The target is profilin from Eurotiales, or possibly one domain of it.

Target sequence: MPSSIFVQAMADGEAVEVHMNKADFVSFADGQLKRSIGTRNLNSCTAVALVSSKGAILAHITPLPGPTNDPDAGENHVREKMTEFLDLYVAQKDFRLSPDVKKSGVVCGIYMGQVALPDQVIFIESVLLENLEDNPRPKLIPYSIDLGGHSRAAEGTVFIDGRHPTPKVYVEDEDQDWF

Starting minibinder sequence: GEESPELLVSWRADDDDDDDSPYITIWQGEDDDDIYYLVKFRNKDGEFYDLKLKSLYQLFGFIADNV

Predicted complex (target, then binder):
């Protein structure tokens, strides 16, 4: 396939793109120009998603903020990015206060059959559990880290599509059956 | 040897016998109970990296940024 579902939505002008170390929100309300959100080029990065019938928040988090010998840099970085994620959630009152069930997930890299950065995943999961107590537990969704880089257009993509009657969550173009 | 680093990954994207072909090789070793990773990497632009990294965060941070 020459493109992914996310890339096609971008080409149609219908998706918000989340870049490395950013987080963003999209509303699924009728009349919105963009009702979907995605990210690409995951290869050791972690994506974090929170989705309901009303919208979605998506973040793309690198292992480190940049090259560094600081042994605490990874922990400090993911803590900062999850603070930004939660700040977005707090700011989106209609999404946050809606009675609709909100489902969350952590899209994490696997290398040689194991989670590459398990401490990061555990921390992210704990943040989601602490802040979303009345909702289902976060889903953990693996993707394979590819040391040769992407060979298929869908590799390293996460796409949340609110253009449907219920939201669709795709990881590497595979429907995750959240709703 | 017994203290020689262990090869973890050897990958080469070369379809031809070009000396500038992309590749990555990663070894894991240990100095005085501290794990390290040696990375030799040539990107698609022909740039070469020869790095000694001291954590999984550094290793996967490198992969996220360069691969």
């Amino acid at each position: 396939m020459p493109s992914s579902i996310f890339v096609q939505a971008m080409a149609d002008g219908e998706a918000v793109e989340v870049h490395m170390n950013k987080a963003d929100f999209v509303s699924f309300a009728d009349g919105q120009l963009k009702r979907s959100i995605g990210t690409r080029n995951l290869n050791s990065c972690t994506a974090v998603a929170l989705v309901s019938s009303k919208g979605a928040i998506l973040a793309h988090i690198t292992p480190l903020p940049g090259p560094t010998n600081d042994p605490d840099a990874g922990e400090n970085h993911v803590r900062e990015k999850m603070t930004e994620f939660l700040d977005l959630y707090v700011a989106q009152k209609d999404f946050r206060l809606s009675p609709d069930v909100k489902k969350s997930g952590v899209v994490c890299g696997i290398y040689m059959g194991q989670v590459a950065l398990p401490d990061q995943v555990i921390f992210i999961e704990s943040v989601l559990l602490e802040n979303l107590e009345d909702n289902p537990r976060p889903k953990l969704i693996p993707y394979s880290i590819d040391l040769g880089g992407h060979s298929r257009a869908a590799e390293g993509t996460v796409f949340i599509d609110g253009r449907h009657p219920t939201p669709k969550v795709y990881v590497e173009d595979e429907d995750q059956d959240w709703f | 040897g017994e203290e020689s680093p262990e090869l973890l990954v050897s990958w080469r994207a070369d379809d031809d016998d070009d000396d500038d072909s992309p590749y990555i090789t990663i070894w894991q070793g240990e100095d005085d109970d501290d794990i390290y990773y040696l990375v030799k990497f040539r990107n698609k632009d022909g740039e070469f990296y020869d790095l000694k990294l001291k954590s999984l965060y550094q290793l996967f941070g490198f992969i996220a940024d360069n691969v």

All structures and binding outcomes described here are computed predictions, and none has been measured.

The first variant combines Y57M and V67K, which are predicted to leave the binder about as potent as the starting design. In the binder's helix, Tyr57 lies against the target's Pro63, Leu64, Gly74 and Leu117, and methionine keeps all but Gly74. At the binder's tail, Val67 rests on target Leu147, whereas lysine only grazes target Asn43 and Gly149. New contacts elsewhere, such as binder Leu59 with target Leu147, may offset these losses. The starting design remains the reference, the best design so far and the one on which the next variant is built.

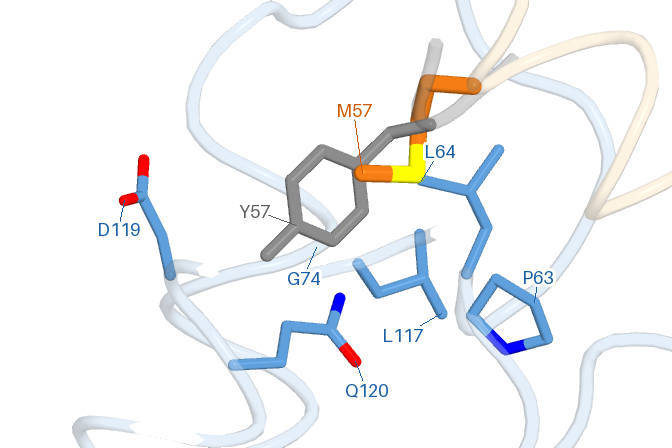
Y57M is shown near target Pro63, Leu64, Gly74 and Leu117, with the old side chain in gray, the new one in orange and target residues in blue. Only one of the repeated predictions is pictured each time, with dashes for its possible hydrogen bonds; some don't hold up in repeat predictions, and the text doesn't count them.

The Y57W variant seems, by prediction, to bind more strongly than the reference. Tryptophan keeps the tyrosine's partners and also reaches target Gln120, while binder Ile24 picks up target Leu147. The larger ring system plausibly covers more of this mostly nonpolar patch, at least with the present neighbors in the helix. Y57W is carried forward.

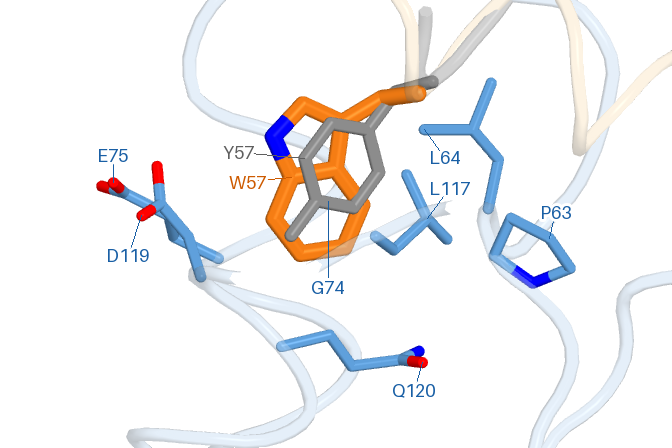
Y57W is shown with target Pro63, Leu64, Gly74, Leu117 and Gln120.

With I63R and A64Q together, the predicted affinity trails that of the reference by a wide margin. In the reference helix, Ile63 meets target Ser44 and Leu147, and Ala64 meets target Pro63. The variant cannot be placed reliably on the target, so its contacts are unknown. Long polar side chains may fit poorly where compact nonpolar ones sit, but neither edit can be blamed individually. Both are dropped.

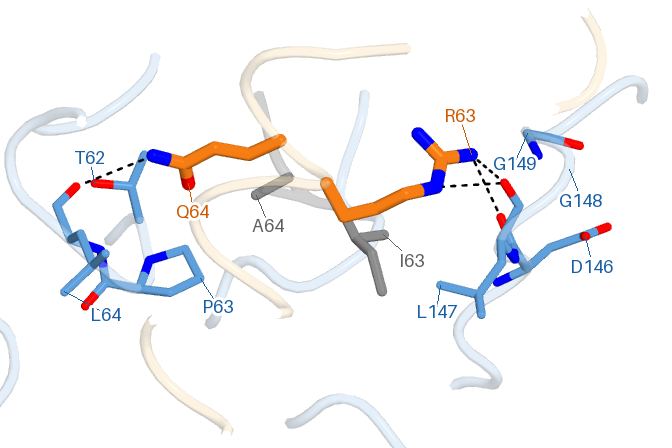
I63R and A64Q are shown near target Thr62 to Leu64 and Asp146 to Gly149.

For V67I, the computed result is probably no real difference in affinity. Isoleucine at the binder's last position leans on target Leu147 just as valine does, and its extra carbon finds no new partner. The reference keeps Val67.

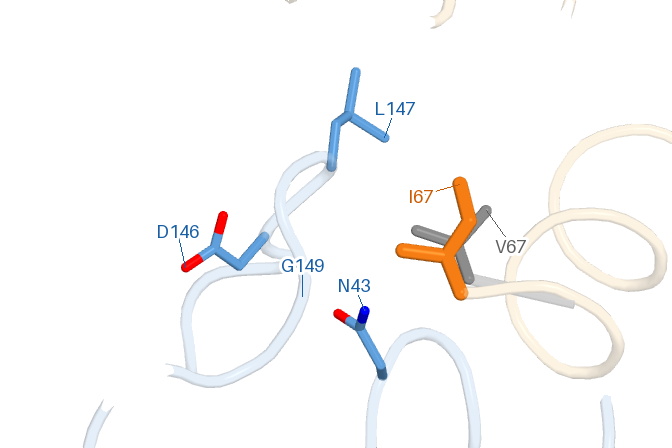
V67I is shown with target Asn43, Asp146, Leu147 and Gly149.

As long as L56E and I63T are both included, the binder is expected to fall far short of the reference. Binder Leu56, in the helix, only brushes target Ala116 and Leu117, while binder Ile63 sits against target Ser44 and Leu147. No trustworthy bound arrangement emerges after the edits. A charge beside nonpolar residues could be costly, as could threonine's smaller, more polar surface, and this variant cannot separate those effects. Neither edit is kept.

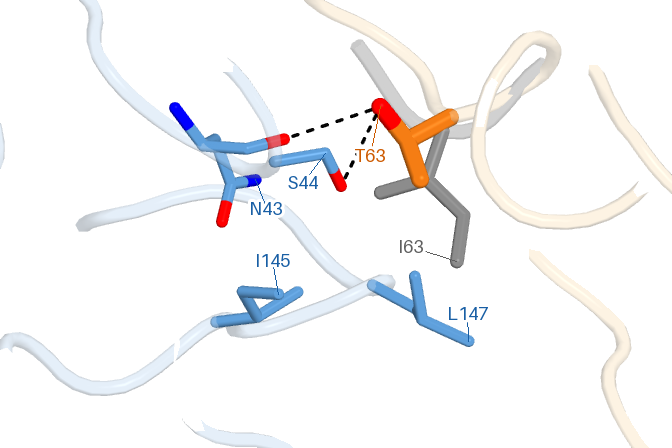
I63T is shown with target Asn43, Ser44, Ile145 and Leu147.

The pair F60I and V67M is estimated to diminish binding greatly. Phe60 projects from the binder's helix among target Ser44, Tyr111, Ala116, Leu117 and Ile145. Isoleucine keeps most of these and adds target Pro63, but no longer reaches Ile145. Binder Trp57 also loses target Pro63 and Leu64, while Met67 at the tail retains valine's contact with target Leu147. A short branched side chain may fill the site less well than a flat ring, although F60I is not tested alone. The reference is unchanged.

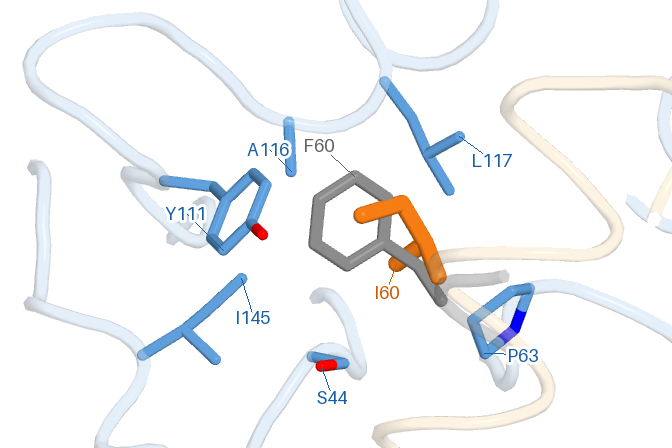
F60I is shown among target Ser44, Pro63, Tyr111, Ala116, Leu117 and Ile145.

W11Y renders the binder neither clearly more nor clearly less potent in the prediction. Trp11, on the binder's first strand, lies against target Gly148, and tyrosine does the same. Glycine leaves its backbone exposed, and either ring can apparently cover it. Trp11 stays.

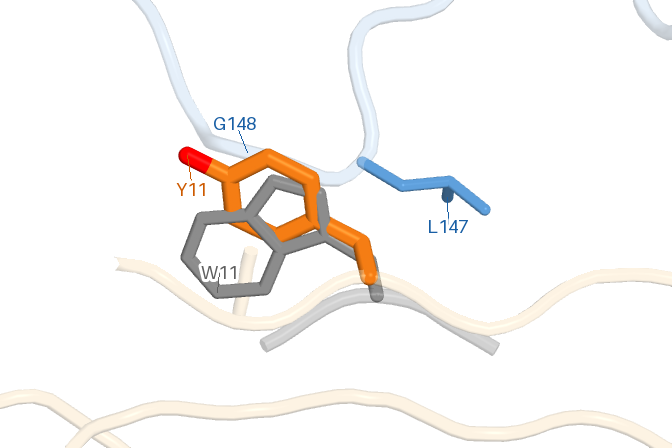
W11Y is shown beside target Leu147 and Gly148.

It seems from the modelling that the A64I variant binds much less strongly than the reference. Ala64 sets its methyl group from the binder's helix against target Pro63, but with isoleucine there is no dependable model of the complex. The likely explanation is a lack of room for a side chain that branches so close to the backbone. The edit is discarded.

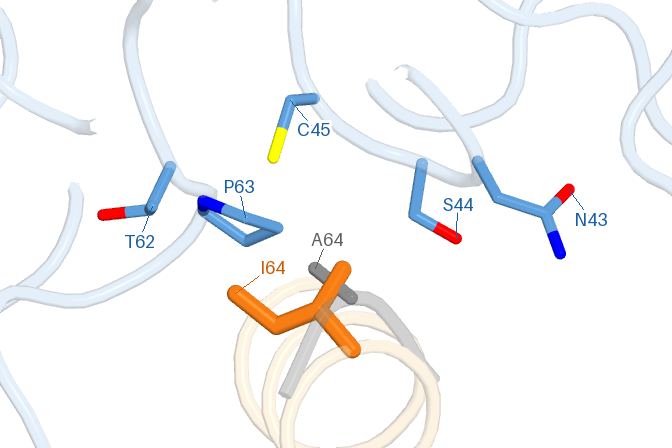
A64I is shown with target Asn43, Ser44, Cys45, Thr62 and Pro63.

The computed affinity conferred by A64M trails that of the reference. Methionine keeps alanine's contact with target Pro63 and adds target Cys45 and Thr62. However, binder Trp57 loses Pro63, and binder Ile63 loses target Ser44. A flexible chain may be easier to accommodate than isoleucine while still displacing the helix, so new contacts at one position need not help the whole interface. Ala64 is retained.

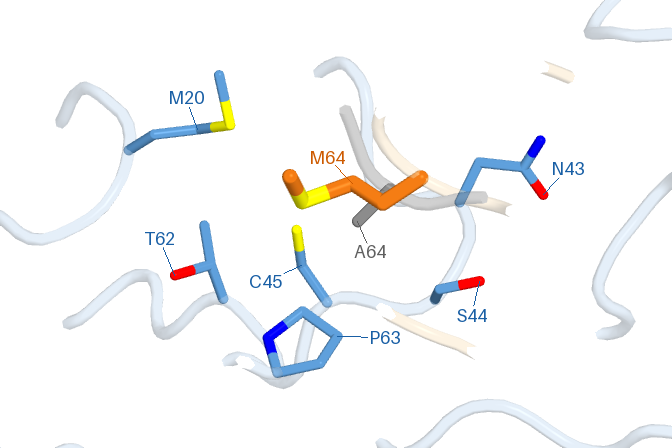
A64M is shown with target Met20, Ser44, Cys45, Thr62 and Pro63.

For Q58L, the prediction reads as a probable large loss in affinity. Gln58, in the binder's helix, forms hydrogen bonds with the backbone of target Thr68 and with target Asn69. Leucine's side chain cannot form such bonds, and it only skims those residues and target Leu64. Binder Trp57 also loses Leu64. This stretch of target loop appears to need a polar partner, and Gln58 is kept.

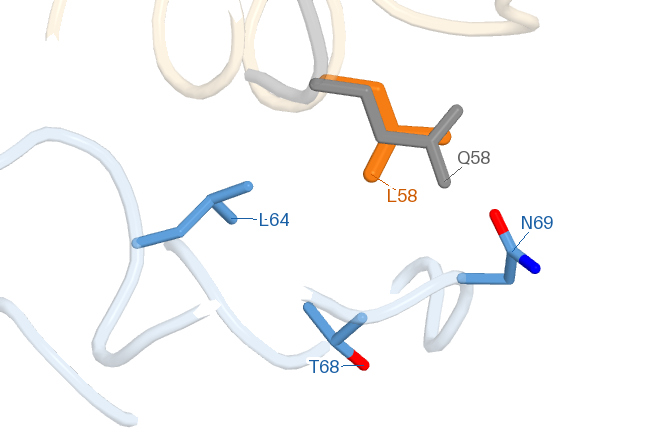
Q58L is shown with target Leu64, Thr68 and Asn69.

As long as it carries W57S, the binder is predicted to underperform the reference. Of the broad target patch under the tryptophan, serine touches only Leu64, giving up Pro63, Gly74, Leu117 and Gln120. A small polar side chain presumably leaves bare much of the surface that tryptophan, tyrosine or methionine can cover. The edit is not adopted.

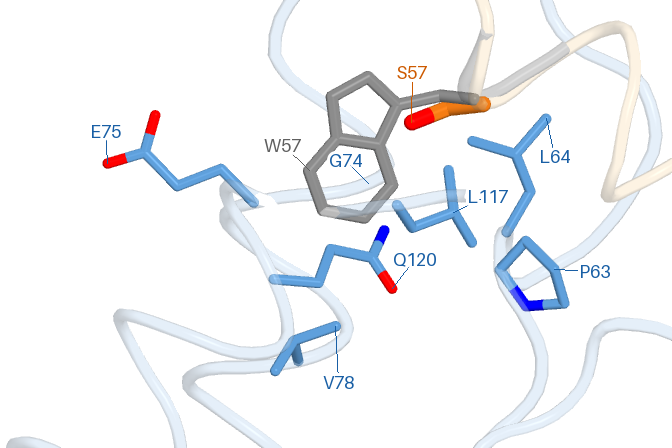
W57S is shown with target Pro63, Leu64, Gly74, Leu117 and Gln120.

W11F is estimated to diminish binding sharply. Binder Trp11 rests on target Gly148, whereas phenylalanine makes no consistent contact with the target. Because tyrosine is tolerated here, an aromatic ring alone seems insufficient. The longer reach or polar group of tryptophan and tyrosine may matter, though the contacts do not explain the size of the loss. The reference keeps Trp11.

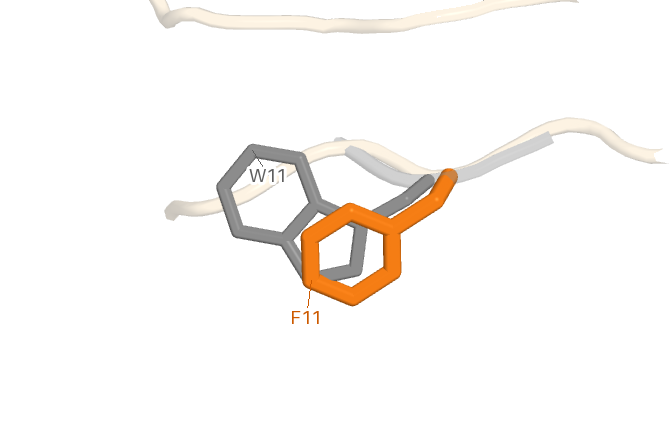
W11F is shown with the old binder laid onto the new pose, and no target residue is near enough to be drawn.

Together, V9S and G61Y render the binder more potent in the prediction. On the first strand, Val9 touches target Leu147, whereas serine lies against target Tyr111 and forms a hydrogen bond with it. In the helix, Gly61 hardly reaches target Pro63, whereas tyrosine spreads across target Pro63, Leu64, Gly66 and Pro67.

Neighboring contacts shift too. Binder Ala64 trades its contact with target Pro63 for a hydrogen bond between its backbone and that of target Asn43, and target Leu147 gains binder Ile26 while losing binder Ile63. The new hydrogen bonds and the added ring could all contribute, so neither edit can take sole credit. Both enter the reference.

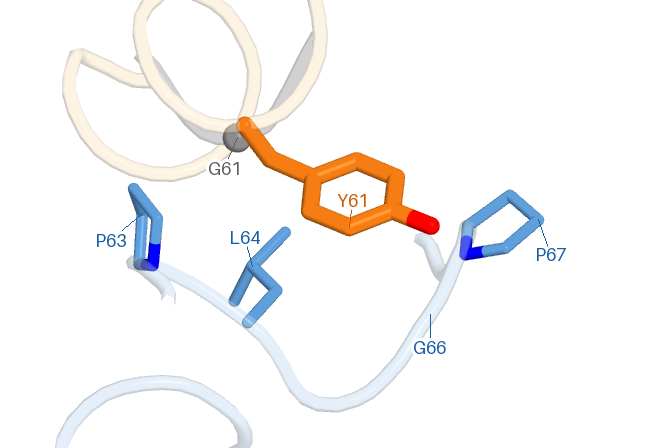
G61Y is shown with target Pro63, Leu64, Gly66 and Pro67.

Built on this new reference, the W11Y variant seems in the model to bind about as strongly as its parent. Binder Trp11 now touches target Leu147 as well as Gly148, and tyrosine preserves both contacts. This agrees with the earlier result and suggests that either side chain can cover this loop. Trp11 remains.

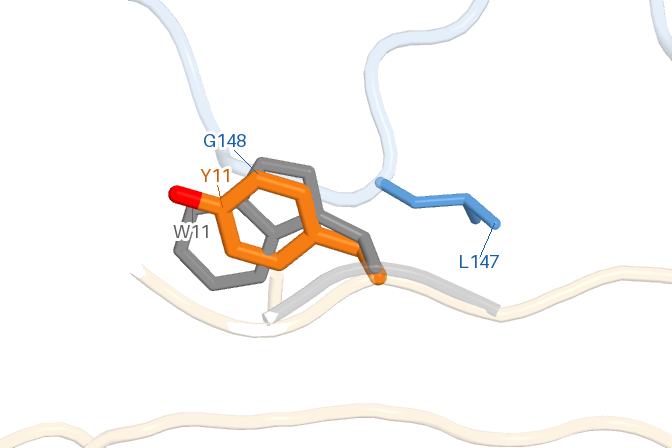
W11Y is shown next to target Leu147 and Gly148.

The predicted affinity conferred by W57Y roughly equals that of the reference. Tyrosine keeps target Pro63, Leu64, Gly74 and Leu117 but gives up Gln120, and binder Tyr61 loses its contact with Pro63. Tryptophan's earlier advantage thus appears to depend on context. Perhaps Tyr61, a helical turn away on an overlapping patch, makes the larger ring less important. Trp57 is kept.

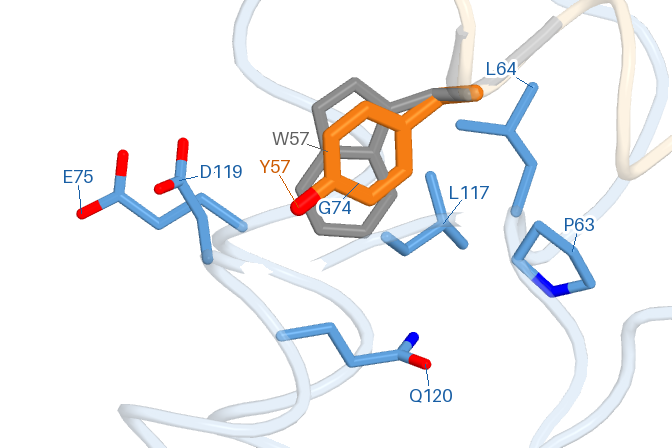
W57Y is shown with target Pro63, Leu64, Gly74, Leu117 and Gln120.

For L8R combined with S9L, the computed verdict is a probable loss in affinity. On the binder's first strand, Leu8 lightly touches target Tyr111 and Met112, while arginine finds no lasting partner. Binder Leu9 contacts both of those residues but lacks serine's hydrogen bond to Tyr111. Binder Ile63 also exchanges target Ser44 for Leu147. The missing hydrogen bond is a plausible cause, although the added charge cannot be excluded. Neither edit is carried forward.

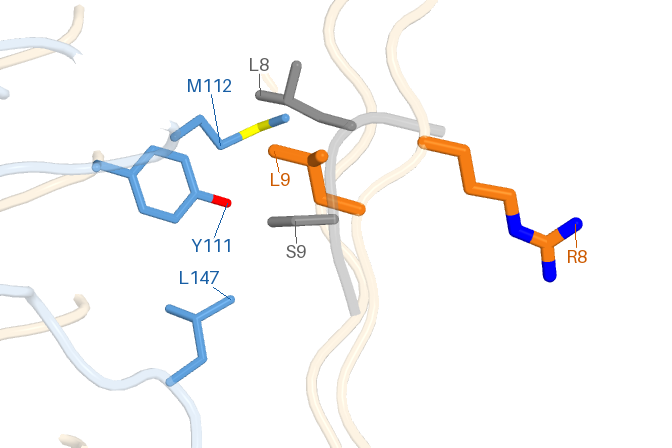
L8R and S9L are shown with target Tyr111, Met112 and Leu147.

The best design overall carries V9S, Y57W and G61Y. It is predicted to bind far better than the starting design, and its interface is modelled with confidence.

Final sequence: GEESPELLSSWRADDDDDDDSPYITIWQGEDDDDIYYLVKFRNKDGEFYDLKLKSLWQLFYFIADNV

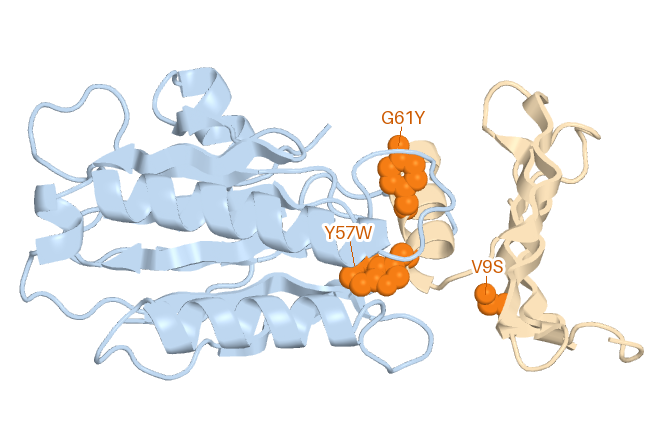
The whole final complex is shown with the target in pale blue, the binder in pale orange and the side chains changed by V9S, Y57W and G61Y as orange spheres.

Against this target, the predictions favor a binder helix that presents large aromatic side chains. Position 57 takes tryptophan, or tyrosine once Ser9 and Tyr61 are present, to cover target Pro63, Leu64, Gly74 and Leu117. Binder Phe60 fits among target Ser44, Tyr111, Ala116, Leu117 and Ile145. Binder Tyr61, along the target loop from Pro63 to Pro67, is favored jointly with binder Ser9, which forms a hydrogen bond with target Tyr111.

Around these, the predictions favor glutamine at binder position 58 for hydrogen bonds to target Thr68 and Asn69, isoleucine at 63 beside target Ser44, and a small alanine at 64. Position 11 takes tryptophan or tyrosine over target Leu147 and Gly148, while position 67 appears more permissive. The edits to avoid are bulky residues at 64, leucine at 58, serine at 57 and phenylalanine at 11. Polar residues at 63, glutamate at 56, isoleucine at 60, and arginine at 8 with leucine at 9 are also disfavored, though that evidence comes only from paired edits.